# Side-chain replacements in a nanobody directed at a RelE/ParE family toxin

A site built from both helix and strand poses a mixed chemical problem. A helix presents mostly side chains, whereas a strand can also offer backbone groups for hydrogen bonding. Where nonpolar and charged residues lie side by side, a binder must cover the former without stripping the latter of water and leaving them unpaired. The target here, a type II toxin-antitoxin system RelE/ParE family toxin from Gammaproteobacteria, presents such a site to a 123-residue nanobody (VHH). All structures and effects described are computed, and none rests on measurement.

Target sequence: MTRSDEYMNSLKAKLWQLLRQPKTGKARPELSPDIYSASVTSHIIFYRIHQKELQVIRILHARQDVTRHL

Starting nanobody: QVQLVETGGGLVQAGGSLRLSCVASGGTLSLIMVGWFRQAPGKERDFVAGINVDDGITYYQDSVKGRFTISRDNAKNTVYLQMNSLKPEDTAVYYCKAVFRVPGGGIELIPVWGRGTLVTVSS

Predicted complex (target, then binder):
């Protein structure tokens, strides 16, 4: 299994977790009142919850400047 | 263009079975995950079951393990939810949800809901 395959498996598992319980991510009110984040290995999923819908905004490497990419 | 169509809902007696189908079409997008959720009256949508398209790994809510089976037809963009030993508490609108990936080097994902199909389980 390659590093990319391991990352994708971890990403999918985390997404299933968030789809089940969207509010288990970290609230990010400094970015927007409806934005959350969740860590997956060295990456962070940024998403919002709107009317029971989870919308993935972006997946960034943990060291990227969030304000430039959101 | 992205489309999700659920079929297979209906009225069934407790102890009976139904099979739901979700046909997912993403155009140029790659389908990576498909799941079923349900919403009973007055409740939020709850996860039921999910499947990864590439490796076939499945996930189940505890209350449906052993009764429901999610599967995918490898030759089609169709995901099934086989529901056995149905109970009145399984009554809900069942929604298919798909996650698509945009082709390319990035990780851009597009989640999409279907319109839902009603399952009514009578005692």
């Amino acid at each position: 299994m390659t590093r990319s395959d391991e990352y994708m498996n971890s990403l999918k598992a985390k997404l299933w977790q968030l789809l089940r319980q969207p509010k288990t991510g970290k609230a990010r009110p400094e970015l927007s009142p409806d934005i959350y984040s969740a860590s997956v290995t060295s990456h962070i999923i940024f998403y919002r919850i709107h009317q029971k819908e989870l919308q993935v905004i972006r997946i960034l490497h943990a060291r990227q400047d969030v304000t430039r990419h959101l | 263009q992205v489309q999700l169509v659920e079929t297979g809902g209906g009225l069934v007696q407790a102890g009976g079975s139904l099979r739901l189908s979700c046909v997912a079409s993403g155009g140029t997008l790659s389908l990576i995950m498909v799941g079923w959720f349900r919403q009973a009256p007055g409740k939020e949508r709850d996860f039921v079951a999910g499947i990864n398209v590439d490796d076939g790994i499945t996930y189940y809510q505890d209350s449906v393990k052993g009764r429901f089976t999610i599967s995918r037809d490898n030759a089609k963009n169709t995901v099934y939810l086989q529901m056995n030993s149905l109970k009145p508490e399984d009554t809900a609108v069942y929604y298919c949800k798909a996650v698509f990936r945009v082709p390319g080097g990035g990780i851009e994902l597009i989640p999409v809901w279907g319109r839902g199909t009603l399952v009514t389980v009578s005692s």

Numbering is sequential along each chain and follows no antibody convention. Each mutant is made from, and compared with, the best design so far, called the template.

## M33L

M33L, in CDR1, renders the binder more potent in its predicted binding. The starting design has no reliable placement on the target, whereas the mutant docks with L33 against the target's helical residues K12, L15 and W16. Leucine is branched and less flexible than methionine, and may fit this largely nonpolar surface at a smaller entropic cost. The mutant becomes the template.

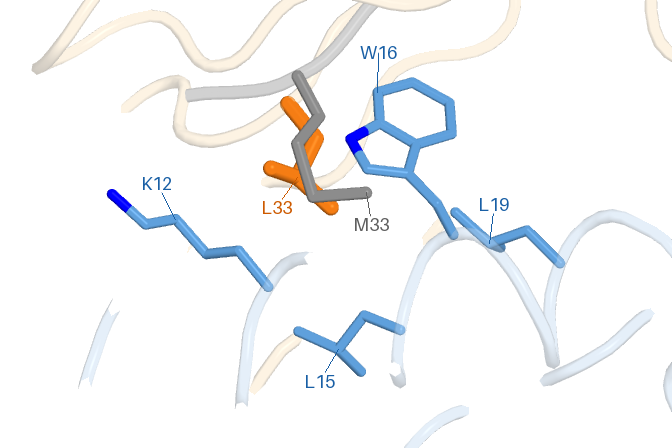
M33L, with the old side chain in gray, the new one in orange, and target residues K12, L15, W16 and L19 in blue. The close-ups each come from a single predicted structure, whose polar contacts are dashed; only those that persist from model to model count as bonds in the text.

## G35S

As a result of G35S, much predicted affinity is lost. In the template, G35 of CDR1 only grazes target W16, and with serine there the complex cannot be modelled with confidence. Glycine may be valuable for the room it leaves beside the indole ring, and it is retained.

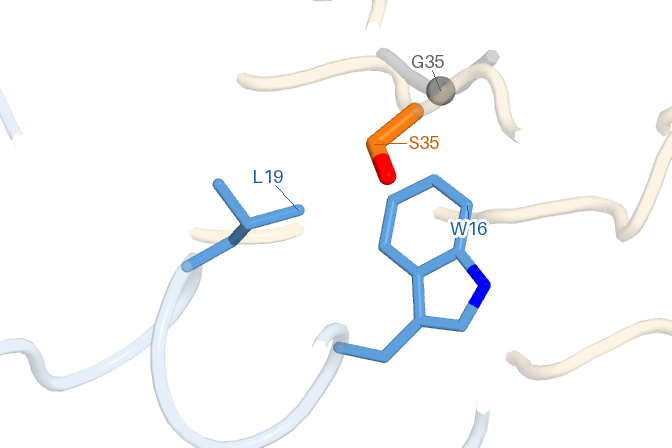
G35S laid onto the template's pose, with target W16 and L19.

## G35L

Under G35L, the computed affinity moves sharply downward. The marginal contact of glycine with target W16 gives way to no dependable binding geometry. Since a small polar residue and a larger nonpolar one both fail here, lack of space is a likelier cause than polarity. The template is unchanged.

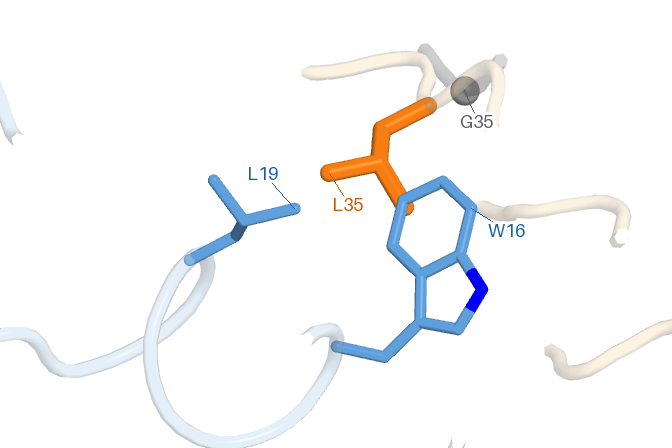
G35L laid onto the template's pose, with target W16 and L19.

## L109H

The L109H mutant looks like a large step backward in the predictions. L109 of CDR3 lies against target L15, V56 and I59, spanning helix and strand, while the histidine mutant finds no convincing placement. A polar imidazole is probably costly to bury among these aliphatic groups, and leucine stays.

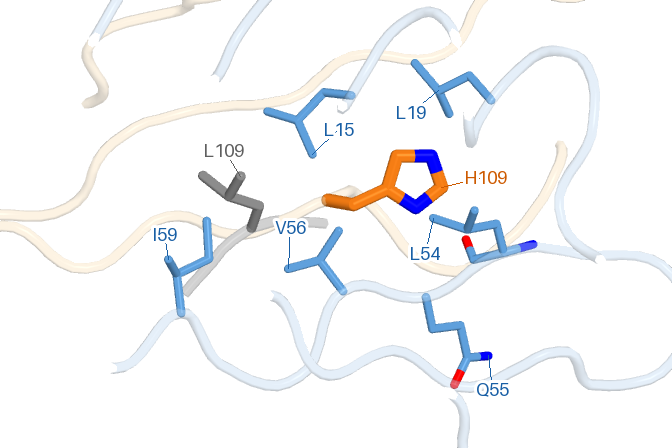
L109H among target L15, L19, L54, Q55, V56 and I59.

## N52I

Predicted binding deteriorates greatly after N52I. In CDR2, N52 rests against target K12 and forms a hydrogen bond with target W16. Isoleucine is similar in size, but its side chain cannot make that bond, which may explain why the docking becomes uncertain. The replacement is discarded.

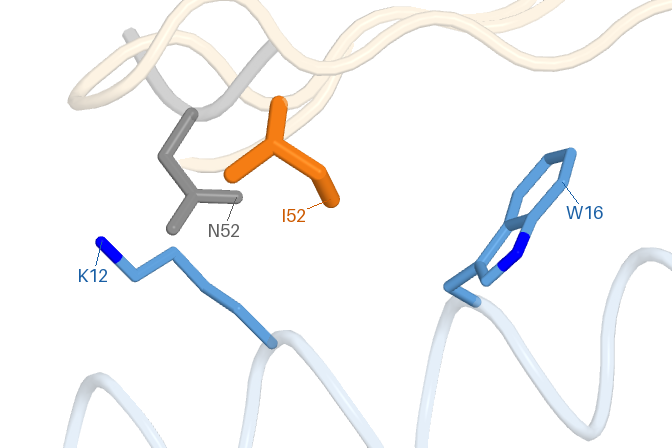
N52I beside target K12 and W16.

## N52S

As modelled, N52S is a heavy loss for binding, and it too is discarded. No well-defined complex remains. Serine can form hydrogen bonds but is shorter than asparagine, so the contacts with target K12 and W16 seem to require the reach and geometry of the amide as well as its polarity.

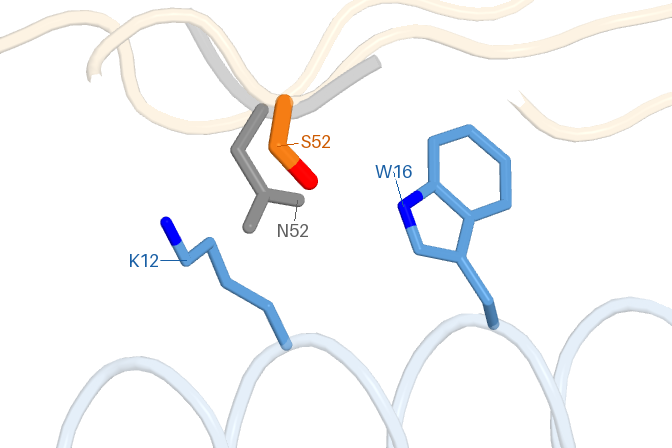
N52S beside target K12 and W16.

## D55L+Y59W

D55L+Y59W is predicted to render the binder far less potent. In the template's CDR2, D55 forms a salt bridge with target K12, and Y59 lies on target A13 and W16. The mutant has no reliable placement and is dropped. Loss of the charge or the bulk of the larger ring could each be responsible.

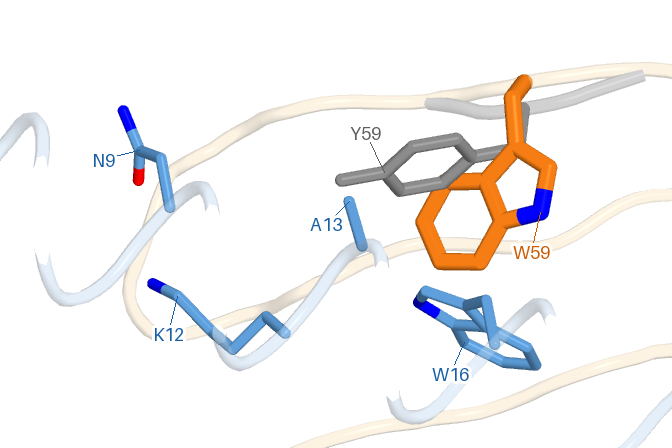
Y59W laid onto the template's pose, with target N9, K12, A13 and W16.

## P111Y

As a result of P111Y, a large amount of computed affinity is lost. P111 of CDR3 sits against L54 and Q55 on the target strand, whereas the tyrosine mutant lacks a settled binding mode. Proline is compact and restrains the backbone, so tyrosine may both crowd the strand and loosen the loop. Proline is kept.

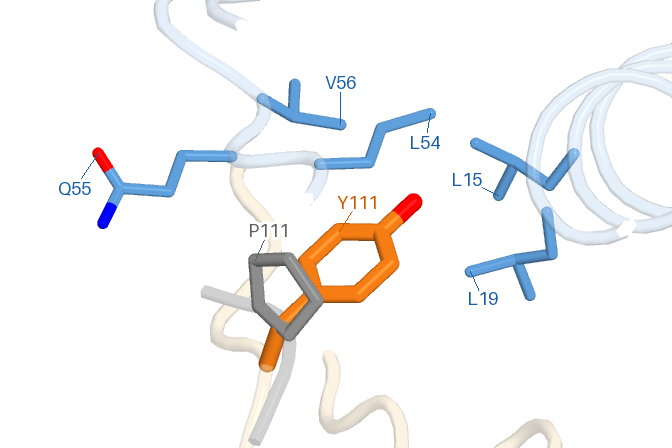
P111Y with target L15, L19, L54, Q55 and V56.

## I107R

Under I107R, the predicted affinity moves upward. I107 of CDR3 makes a main-chain hydrogen bond with target I59 and also leans on that residue. Arginine preserves the bond, gives up the nonpolar contact and reaches target H69 with a new hydrogen bond. Elsewhere, binder D54 comes into contact with target K12. A long polar side chain appears to suit this position, although the gain may owe something to the CDR2 contact. I107R joins M33L in the template.

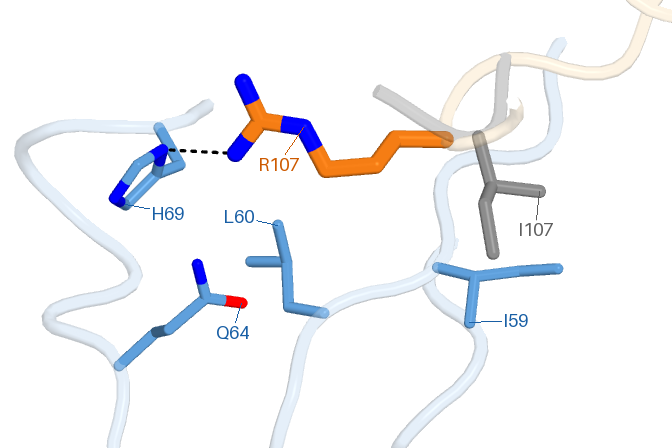
I107R with target I59, L60, Q64 and H69.

## Y59P+L109Y

The Y59P+L109Y mutant looks like a major setback in predicted binding and is not kept. In the template, Y59 touches target W16, while L109 contacts target L15, I57 and I59 and shares a backbone hydrogen bond with I57. No trustworthy complex survives the pair. Proline may distort the CDR2 backbone and tyrosine may overfill the space at 109, but their effects cannot be separated.

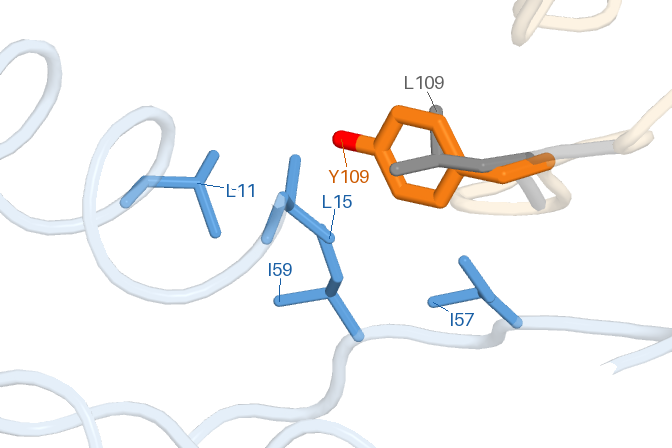
L109Y laid onto the template's pose, with target L11, L15, I57 and I59.

## D55S+E108S

Modelled binding deteriorates severely after D55S+E108S. Binder D55 pairs with target K12, and E108 of CDR3 lies against target R58; with serines in their place, the nanobody's position is uncertain. Removing both carboxylates plausibly weakens attraction to these basic residues, though neither replacement is isolated. The template keeps both acids.

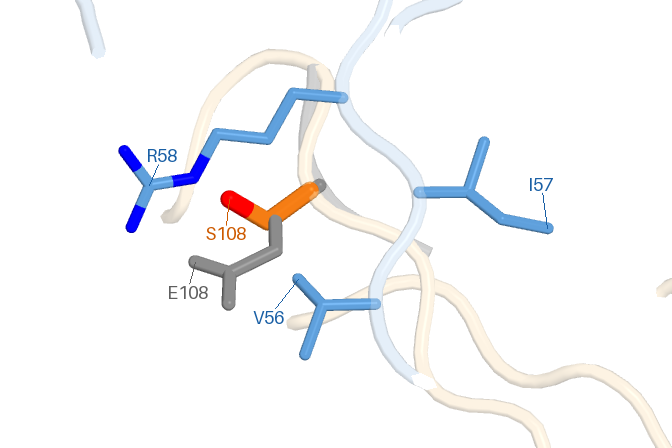
E108S laid onto the template's pose, with target V56, I57 and R58.

## I32F+K97R

By prediction, I32F+K97R is a gain for binding. I32 of CDR1 has no persistent contact with the target, whereas F32 reaches M8, K12 and L15 on its helix. In CDR3, K97 only brushes target L19, E53 and L54, whereas R97 donates a hydrogen bond to the L54 backbone. Framework F37 also gains contact with target R20.

The phenyl ring probably covers more of the helix, and the guanidinium group offers more ways to meet a carbonyl than an amine does. Credit belongs to the pair, and both replacements enter the template.

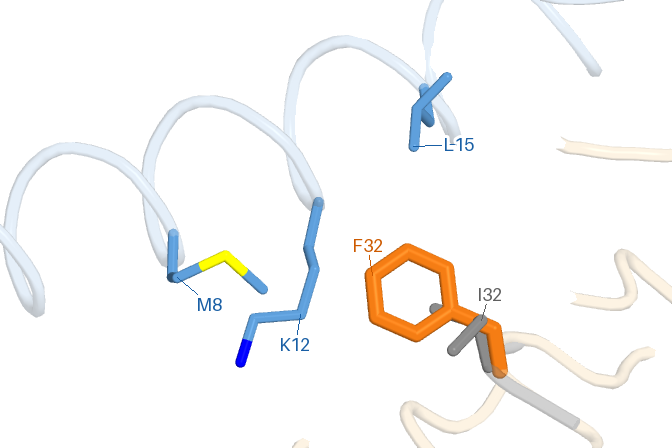
I32F with target M8, K12 and L15.

## G50N+D54E

G50N+D54E, both in CDR2, renders the binder much less potent in the computation. G50 lies at the fringe of target W16, and D54 now forms a salt bridge with target K12 as well as resting against it. The mutant does not dock convincingly and is set aside. Asparagine may crowd the indole, or the longer glutamate may misplace an otherwise conserved charge.

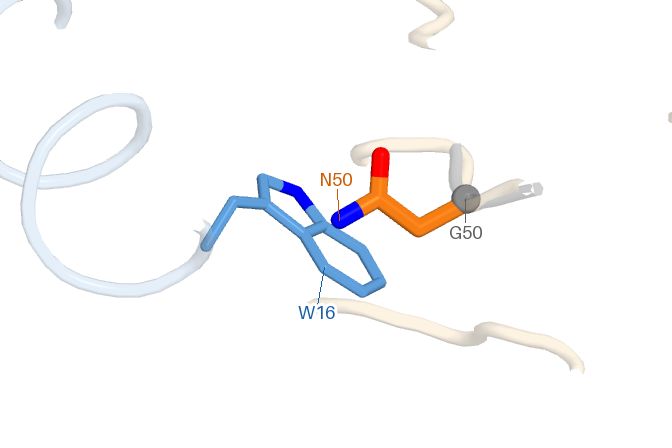
G50N laid onto the template's pose, with target W16.

## G105P+P111V

As a result of G105P+P111V, expected affinity falls steeply, and the template stands. G105 has no lasting target contact, while P111 meets target L54, Q55 and I57; the mutant yields no reliable complex. Valine may fit the strand less well. Contacts offer no explanation at position 105, although proline could forbid a CDR3 conformation open to glycine.

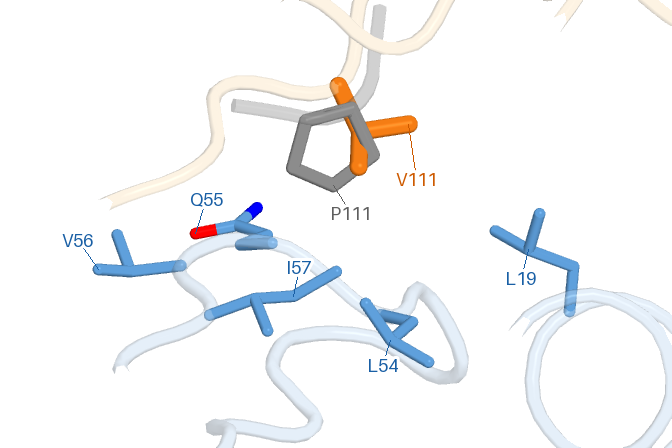
P111V laid onto the template's pose, with target L19, L54, Q55, V56 and I57.

## V34A+L109M

Under V34A+L109M, the predicted affinity hardly moves. A34 in CDR1, like valine before it, only skims target W16. M109 reproduces the contacts of leucine with target L15, I57 and I59, including the backbone hydrogen bond to I57. A flexible nonpolar chain of similar volume thus seems acceptable at 109. With no clear advantage, neither replacement is carried forward.

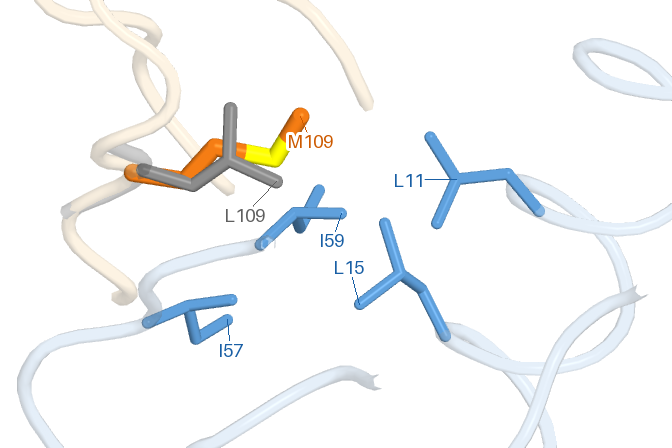
L109M with target L11, L15, I57 and I59.

## F32Y+P111Y

In the predictions, the F32Y+P111Y mutant looks like a long step backward, and it is dropped. The template places F32 on target M8, K12 and L15, and P111 on target L54, Q55 and I57, but the mutant cannot be placed with confidence. P111Y alone is very damaging in an earlier template and could suffice here, so little can be concluded about a hydroxyl at 32.

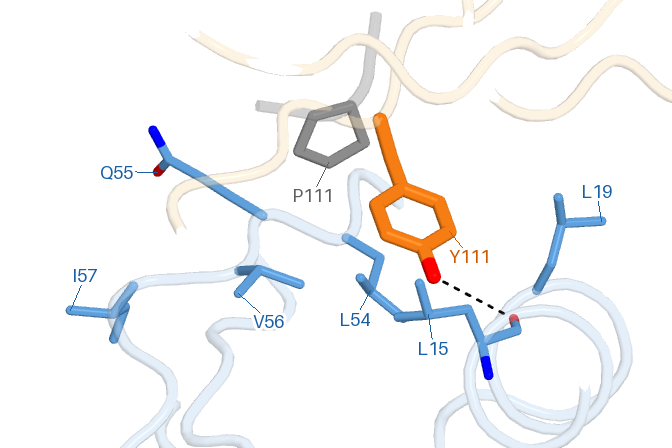
P111Y with target L15, L19, L54, Q55, V56 and I57.

## L109T

Computed binding deteriorates greatly after L109T. Leucine bridges target L15, I57 and I59, whereas threonine gives no well-defined complex. Shorter, polar and branched near the backbone, it probably leaves this nonpolar patch poorly filled, a reading consistent with the loss under histidine and the tolerance of methionine. Leucine remains.

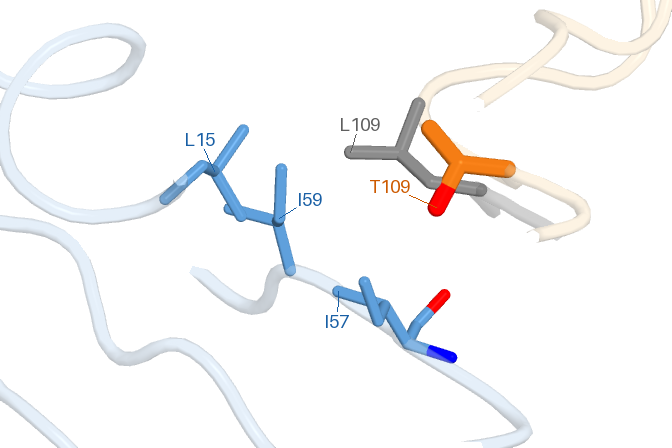
L109T laid onto the template's pose, with target L15, I57 and I59.

## N52D+G106S

N52D+G106S is a large predicted loss for binding and is not adopted. N52 contacts target K12 and hydrogen-bonds to target W16, while G106 of CDR3 makes only glancing contact with target I59. The mutant has no dependable placement. Aspartate keeps the shape of asparagine but exchanges a hydrogen-bond donor for a charge close to binder D54 and D55. The result fits a need for the neutral amide, although serine at 106 may also disturb its loop.

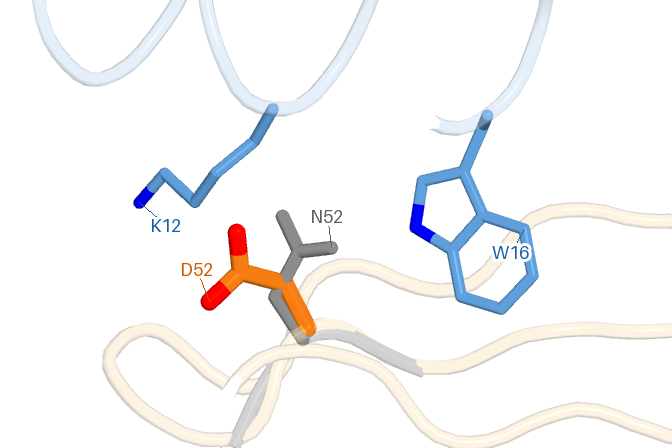
N52D laid onto the template's pose, with target K12 and W16.

## M33L+I107R+I32F+K97R and the preferences of the site

The best design overall carries M33L+I107R+I32F+K97R. It is predicted to bind far better than the starting nanobody, and its interface is modelled with moderate confidence.

Final sequence: QVQLVETGGGLVQAGGSLRLSCVASGGTLSLFLVGWFRQAPGKERDFVAGINVDDGITYYQDSVKGRFTISRDNAKNTVYLQMNSLKPEDTAVYYCRAVFRVPGGGRELIPVWGRGTLVTVSS

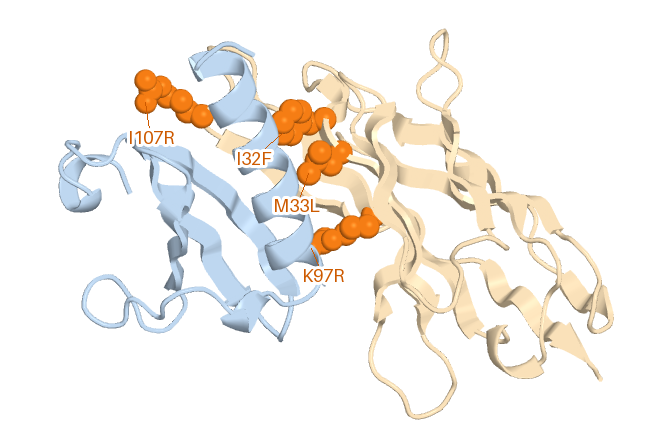
The whole final complex, with the target in pale blue, the binder in pale orange and the side chains that differ from the start as orange spheres.

Along the target helix, the predictions favor nonpolar and aromatic cover. Binder F32 and L33 together lie over target M8, K12, L15 and W16, while binder F37, F47, Y59 and V99 share the surface formed by W16, L19 and R20. Beside this patch, the favored polar groups are a neutral amide at binder position 52, bonded to target W16, and aspartates at 54 and 55, paired with target K12.

Along the target strand, the predictions favor backbone pairing with CDR3, in which binder R107 bonds to target I59 and binder L109 to target I57. The bond from R107 to target H69 does not persist in the final model. Binder R97 adds a hydrogen bond to the backbone of target L54, and framework W113 bonds to target E53. Position 109 is best served by a medium-sized nonpolar side chain, leucine or apparently methionine, and position 111 by proline.

The predictions disfavor added bulk at binder G35, polar residues at 109, tyrosine at 111 and loss of the amide at 52. Removing the charge at 55, or replacing D54, Y59, E108 or the glycines at 50, 105 and 106, also warrants caution, though that evidence comes only from paired replacements.